The target is a VapC family toxin from a type II toxin-antitoxin system of a Marinimicrobia bacterium: MIVVDTNVIAYLMINGEFTDRAKKVFMKDPEWVAPVLWKYEFLNILATLVNTGRADLNDVIKHYEKTIKILSRIEKEPNYDNVLSLTKHHKISAYDAQFVSLAMEINIPLITQDNQLLENFPDLAKSMHQFIS

The starting design is a 72-residue minibinder: MDPLDRFYDLADELIEEYQRLFRAYRRAKRSGDPEDYEAAKEALQNFALAYFALIEYYFPSRDAERRRRRRQ

Structure prediction before any mutation:
């Protein structure tokens, strides 16, 4: 079981440069966990694809619906006291702190490409490359 | 028919099968039988890879721009 950030989910669900690496993360551990925040961040990523002409609006609407359905069981919520404590002590956003706090509470790795998180939490956070190596 | 529209028409059935395989994987993991665990993991992984290959081929569609141009 691993916590994944929204970008790892996006790499898996939106064909691009890092999709093969995200598939290898899934092959190593298919039990992904994320806070409900991932849906809103993923929605924003899809909106950017539409607004930059990289995807059609009707395709994006359908893709969002199916992605939410296939990933419907990954959602777990962190303790908000822990989230706020992390933002104070590590000077990270409350958004990032939700993923970090969830991984700490369950005692499982956080898979992320965010260099700030990798540097601030070296015993908890792993890049996709570090995880699959 | 547009291949992406056909994919999404079938997607609910594929998602149901994925969820069935994921539940079987979770049960096998809890059972502690290593052969059941590895078999269930492999079945889930093989099905999921096929689903991700369809997404990779179809989304974002390279034909999205062509469809917009055809309507103009």
């Amino acid at each position: 079981m691993i916590v994944v950030d929204t970008n790892v989910i996006a790499y898996l669900m939106i064909n691009g440069e890092f999709t093969d690496r995200a598939k290898k993360v899934f092959m190593k551990d298919p039990e992904w966990v994320a806070p409900v925040l991932w849906k809103y961040e993923f929605l924003n990523i899809l909106a950017t694809l539409v607004n930059t002409g990289r995807a059609d609006l009707n395709d994006v609407i359908k893709h969002y619906e199916k992605t939410i359905k296939i990933l419907s069981r990954i959602e777990k919520e962190p303790n908000y006291d822990n989230v706020l404590s992390l933002t104070k002590h590590h000077k990270i956003s409350a958004y990032d702190a939700q993923f970090v706090s969830l991984a700490m509470e369950i005692n499982i790795p956080l898979i992320t490409q965010d260099n700030q998180l990798l540097e601030n939490f070296p015993d908890l956070a792993k890049s996709m490359h570090q995880f699959i190596s | 028919m547009d291949p992406l529209d056909r994919f999404y028409d079938l997607a609910d059935e594929l998602i149901e099968e994925y969820q069935r395989l994921f539940r079987a994987y979770r049960r096998a993991k809890r059972s502690g039988d290593p052969e059941d665990y590895e078999a269930a993991k492999e079945a889930l992984q093989n099905f999921a890879l096929a689903y991700f290959a369809l997404i990779e081929y179809y989304f974002p569609s390279r034909d999205a721009e062509r469809r917009r141009r055809r309507r103009q």

The binder lays two helices and a loop across a largely helical site. There the target offers nonpolar side chains such as Leu12, Ile14, Phe26 and Ile70, alongside charged ones such as Asp59, Lys66 and Lys69. All structures and outcomes here are computed, not measured in an assay. Each variant is compared with the template, the best design so far.

The first variant puts isoleucine in place of Asp63 and tryptophan in place of Arg66, binder loop residues with no steady target contact. It is predicted to be the stronger binder and becomes the template. The pose shifts, and Ile63 packs against the target's Ala10, Tyr11, Ile14 and Ile45 while forming a backbone hydrogen bond with its Asn15. Trp66 meets the target's Asn7 and Ile45, and binder Arg68 gains a salt bridge to the target's Asp5. Covering more nonpolar surface probably helps, though neither change can be credited alone.

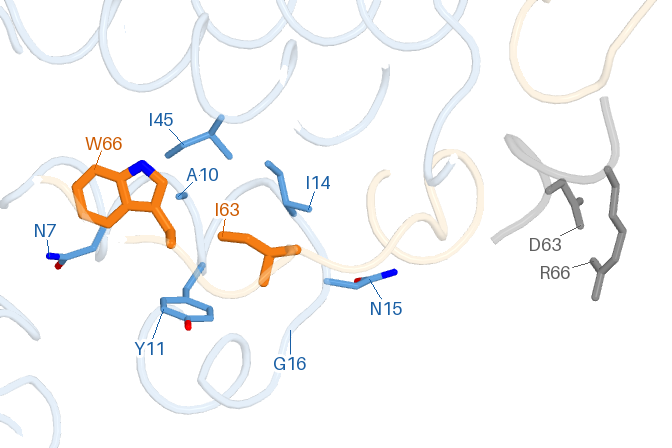
Isoleucine in place of Asp63 and tryptophan in place of Arg66 near the target's Asn7, Tyr11, Ile14 and Ile45, with old side chains gray, new ones orange and target residues blue. The close-ups each come from a single predicted structure, whose polar contacts are dashed; only those that persist from model to model count as bonds in the text.

Next come tyrosine in place of Arg23, which sits near the target's like-charged Arg73, and tyrosine in place of Phe59, which nestles among the target's Ile14, Leu49, Asp59, Val60 and His63. The modelled interface binds worse. Tyr23 hydrogen-bonds to that arginine, but Tyr59 keeps only the aspartate and histidine. Its hydroxyl may fit poorly in a mostly nonpolar pocket.

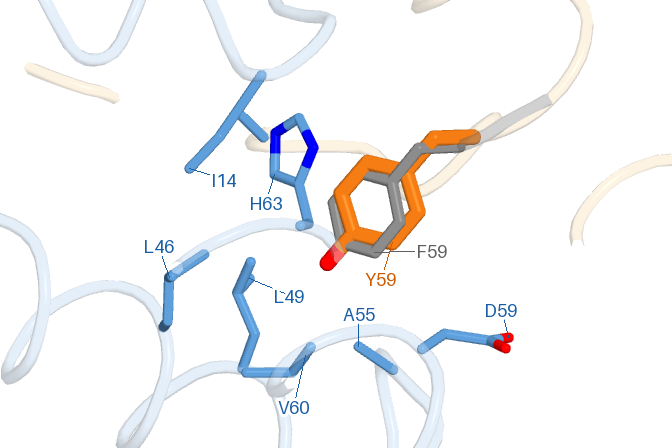
Tyrosine in place of Phe59, with the target's Ile14, Leu49, Asp59, Val60 and His63.

Another variant has isoleucine in place of Phe59 and methionine in place of Gln45, which hydrogen-bonds to the backbone of the target's Met27. The binder is predicted to hold less tightly. Met45 spreads over the target's Phe26, Met27 and Pro30, but Ile59 reaches only its His63. Being nonpolar is apparently not enough to fill this pocket.

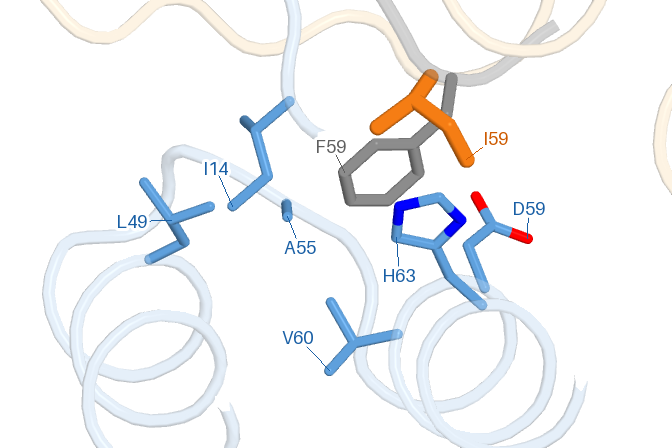
Isoleucine in place of Phe59, with the target's Ile14, Leu49, Val60 and His63.

Binder Phe52 rests on the target's Leu12, Met13 and Phe26, while binder Arg69 has no steady partner. With tryptophan in place of Phe52 and leucine in place of Arg69, computed affinity is essentially unchanged. Trp52 trades the methionine for the target's Lys23, and Leu69 stays unengaged. This patch seems to have room for a larger ring.

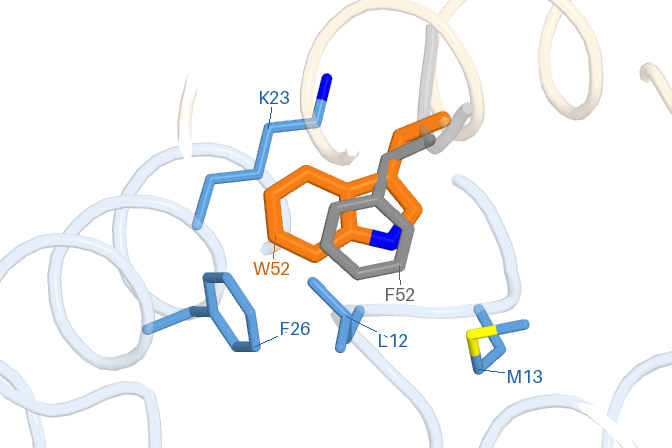
Tryptophan in place of Phe52, with the target's Leu12, Met13, Lys23 and Phe26.

Valine in place of Phe52 is then paired with tryptophan in place of Ala11, which touches the target's Lys66. Predicted binding weakens sharply. The complex cannot be modelled with confidence, so contacts offer no explanation. Crowding at binder position 11 and lost coverage at 52 are both possible.

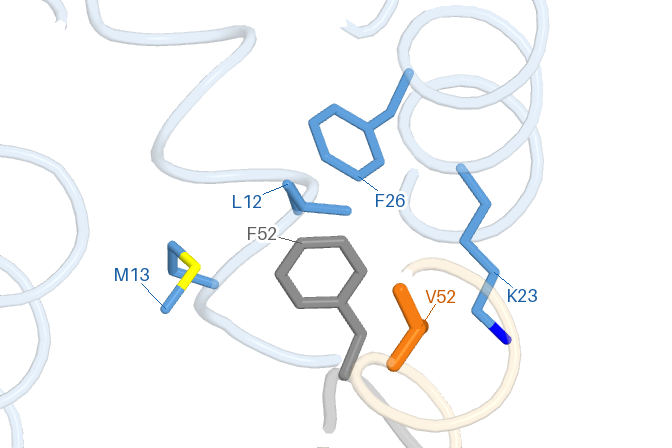
Valine in place of Phe52, with the target's Leu12, Met13 and Phe26.

Serine in place of Phe59, the pocket residue, comes with methionine in place of Gln72, which has no steady contact. In the model, the pair hurts binding badly. The pose moves, Ser59 hydrogen-bonds to the backbone of the target's Asn15, and Met72 finds no partner. That bond probably cannot repay the loss of the ring's packing.

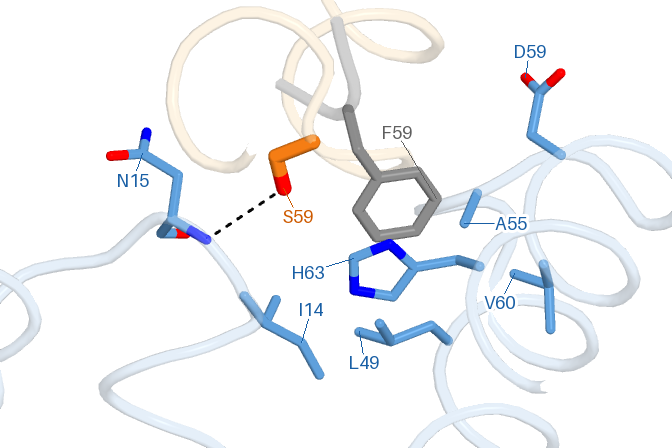
Serine in place of Phe59, with the target's Ile14, Asn15, Leu49 and His63.

The next variant carries threonine in place of Phe59 and leucine in place of Tyr51, which leans on the target's Ile70. It is predicted to be the weaker binder. Leu51 loses its contact, Thr59 touches only the target's Ile14 and Asn15, and the pose shifts, costing the first helix several contacts. Both smaller side chains may leave gaps.

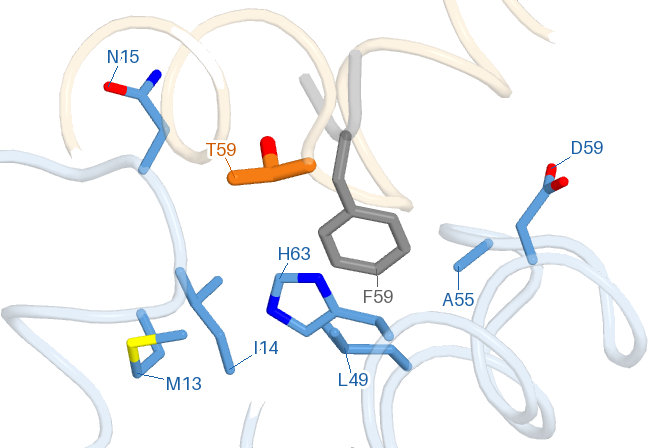
Threonine in place of Phe59, with the target's Ile14, Asn15, Leu49 and His63.

At the binder's N-terminus, Leu4 touches the target's Asp59, and Asp5 forms a salt bridge with the target's Lys62. With phenylalanine in place of Leu4 and glutamate in place of Asp5, the modelled interface binds about the same. Phe4 keeps its contact and Glu5 loses the bridge, suggesting that this edge contributes little.

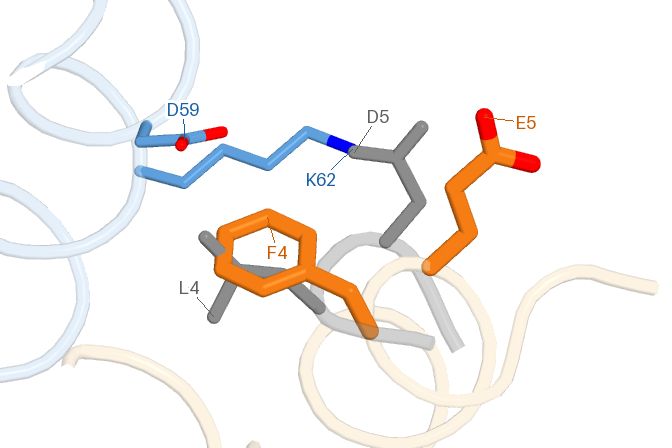
Phenylalanine in place of Leu4 and glutamate in place of Asp5, with the target's Asp59 and Lys62.

Glutamine in place of Asp5, again at that salt bridge, accompanies tyrosine in place of Ile15, which lies against the target's Lys66, Lys69 and Ile70. The binder is predicted to hold far less tightly. Gln5 still hydrogen-bonds to the target's Lys62, but Tyr15 and binder Ala11 both lose the target's Lys66, and binder Gln19 loses its hydrogen bonds to the target backbone. Since the bridge seemed dispensable before, the bulky tyrosine is the likelier cause, perhaps by wedging the helix away.

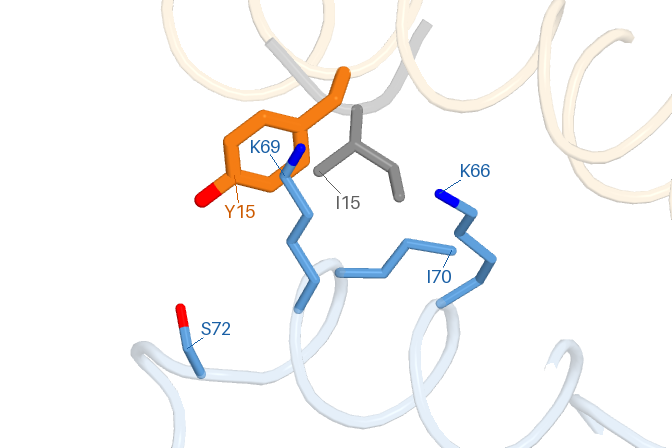
Tyrosine in place of Ile15, with the target's Lys66, Lys69 and Ile70.

Phenylalanine in place of Tyr18 removes the hydroxyl from a ring that contacts the target's Phe26 and Ile70. Computed affinity is about the same. Phe18 keeps both contacts, so the ring seems to do the work.

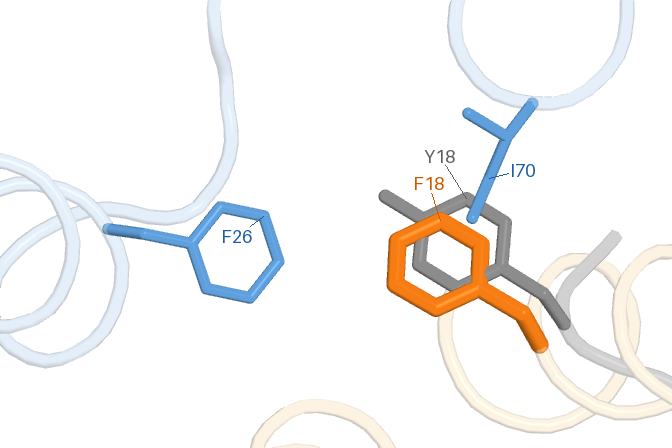
Phenylalanine in place of Tyr18, with the target's Phe26 and Ile70.

Valine in place of Gln45 replaces the side chain that packs against the target's Met27 and hydrogen-bonds to its backbone. Predicted binding improves, and this variant becomes the template. Val45 gives up the bond and sits against the target's Met27 and Pro30. A compact nonpolar group probably suits these neighbors better than an amide, which must shed water to approach them.

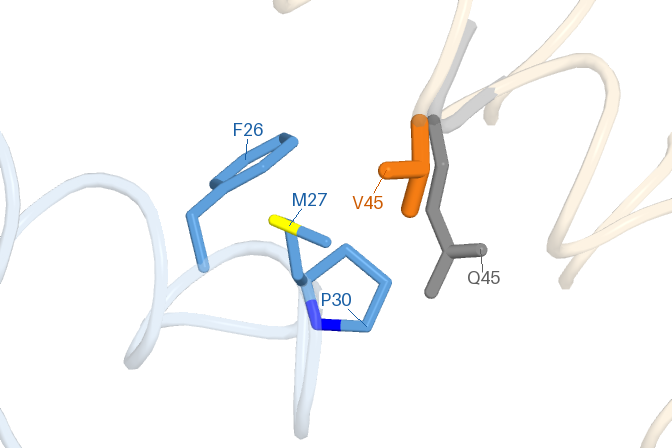
Valine in place of Gln45, with the target's Phe26, Met27 and Pro30.

Binder Ile55 touches the target's His63. In the model, leucine in place of Ile55 seems neutral for binding. Leu55 also reaches the target's Met13, but exchanging such similar side chains may bury little extra surface.

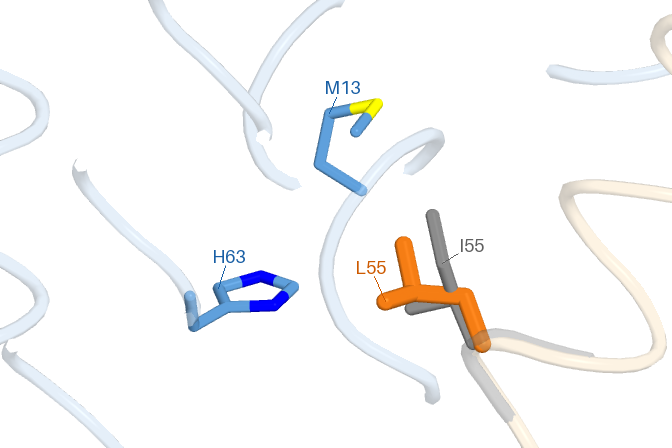
Leucine in place of Ile55, with the target's Met13 and His63.

Glutamate in place of Ala11, beside the target's Lys66, is combined with histidine in place of Phe52, on the patch around the target's Leu12. This variant is predicted to be much the weaker binder. No reliable pose emerges to explain it. Both variants that enlarge Ala11 fare this way, hinting at limited room, though both also alter Phe52.

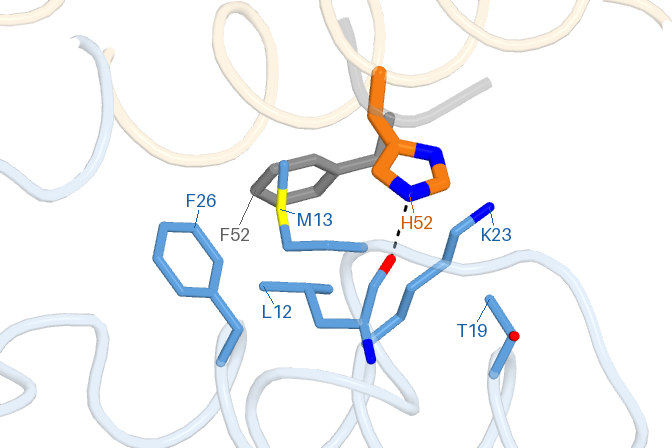
Histidine in place of Phe52, with the target's Leu12, Met13, Lys23 and Phe26.

Next are valine in place of Tyr51, next to the target's Ile70, and aspartate in place of Phe59, in the pocket. The modelled interface binds far worse. The pose changes, Val51 only grazes that isoleucine, and the new aspartate touches just the target's Asn15. A carboxylate probably suits neither the nonpolar lining nor the target's nearby Asp59.

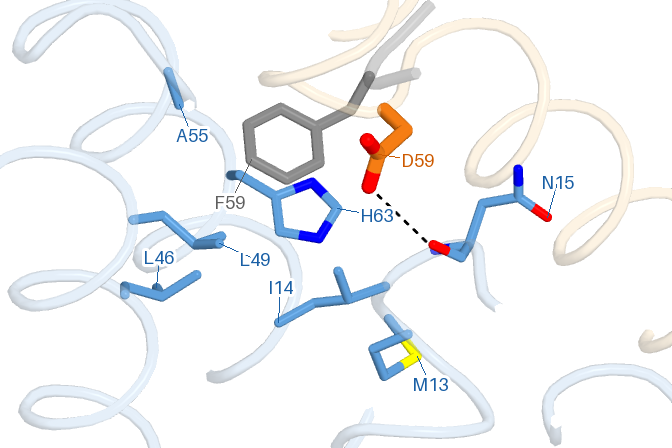
Aspartate in place of Phe59, with the target's Ile14, Asn15, Leu49 and His63.

Glutamine in place of Phe52, over the target's Leu12, Met13 and Phe26, comes with proline in place of the unengaged Arg69. The binder is predicted to hold about as tightly. Pro69 makes no steady contact, while Gln52 hydrogen-bonds to the target's Leu12 backbone and Lys23. These bonds may offset the missing ring.

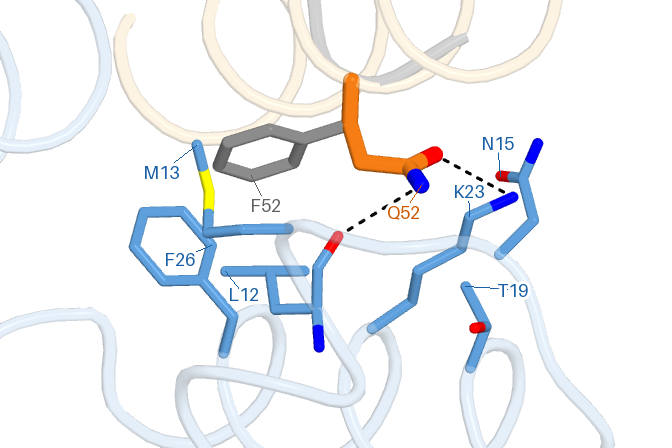
Glutamine in place of Phe52, with the target's Leu12, Lys23 and Phe26.

Binder Gln19 hydrogen-bonds to the backbone of the target's Ile70, and binder Ala48 touches the target's Phe26. With histidine in place of Gln19 and glycine in place of Ala48, computed affinity is improved, and both changes enter the template. His19 bonds to the backbone of the target's Lys69 as well as Ile70. Gly48 hardly reaches the target's Phe26, but binder Val45 and Leu49 now pack against it. The added bond, a closer fit around that ring, or both could be responsible.

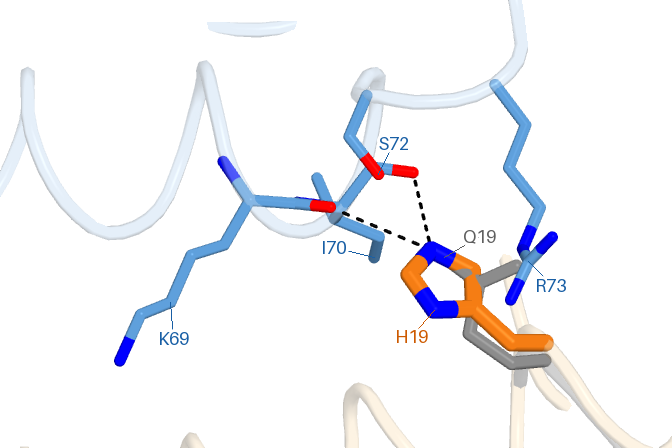
Histidine in place of Gln19, with the target's Lys69, Ile70 and Arg73.

Aspartate in place of Phe52, on the Leu12 patch of the target, is paired with tyrosine in place of Arg26, near the target's like-charged Arg73. Predicted binding weakens greatly. Tyr26 hydrogen-bonds to the target's Glu31, but Asp52 keeps only the leucine contact. A short, charged side chain probably supplies neither a ring's packing nor glutamine's hydrogen bonds, though the tyrosine may share the blame.

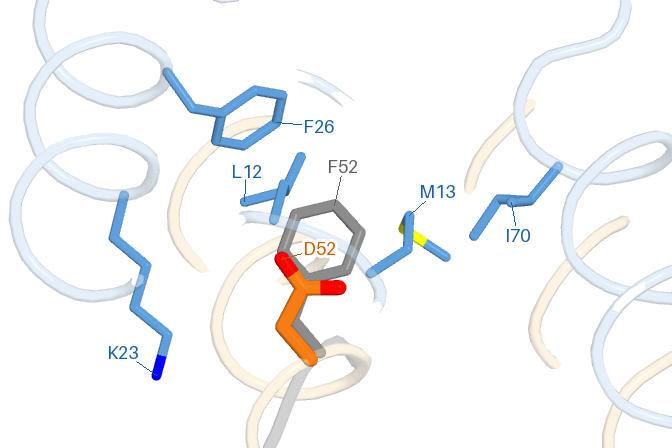
Aspartate in place of Phe52, with the target's Leu12, Met13, Lys23 and Phe26.

The best design therefore carries His19, Val45, Gly48, Ile63 and Trp66. It has a confidently modelled interface and is predicted to bind far better than the start: MDPLDRFYDLADELIEEYHRLFRAYRRAKRSGDPEDYEAAKEALVNFGLAYFALIEYYFPSRIAEWRRRRRQ

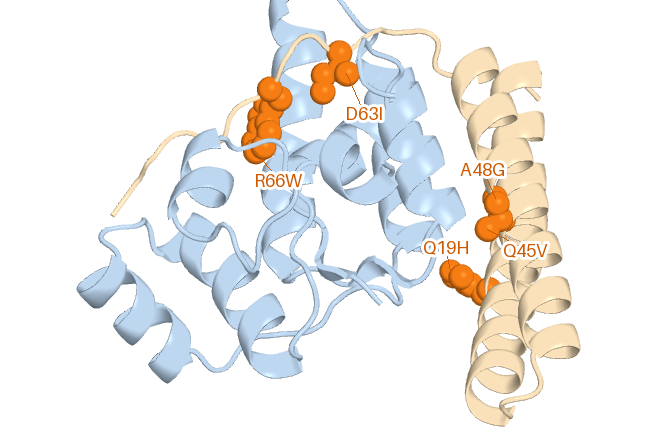
The final complex, with the target pale blue, the binder pale orange and side chains that differ from the start as orange spheres.

Against this target, the predictions favor phenylalanine at binder position 59, filling the pocket around the target's Ile14, Leu49 and Val60. Every variant replacing it fares worse, though each has a second change. They also favor nonpolar loop residues at binder positions 63 and 66 over the target's Ile45, valine at 45 against its Met27 and Pro30, and histidine at 19, bonded to its backbone, together with glycine at 48. Binder position 52 accepts phenylalanine, tryptophan or a hydrogen-bonding glutamine, 18 either ring tried, and 55 isoleucine or leucine. On the less certain evidence of paired changes, the predictions favor keeping binder Tyr51 and avoiding bulk at 11 and 15 and negative charge at 52 and 59.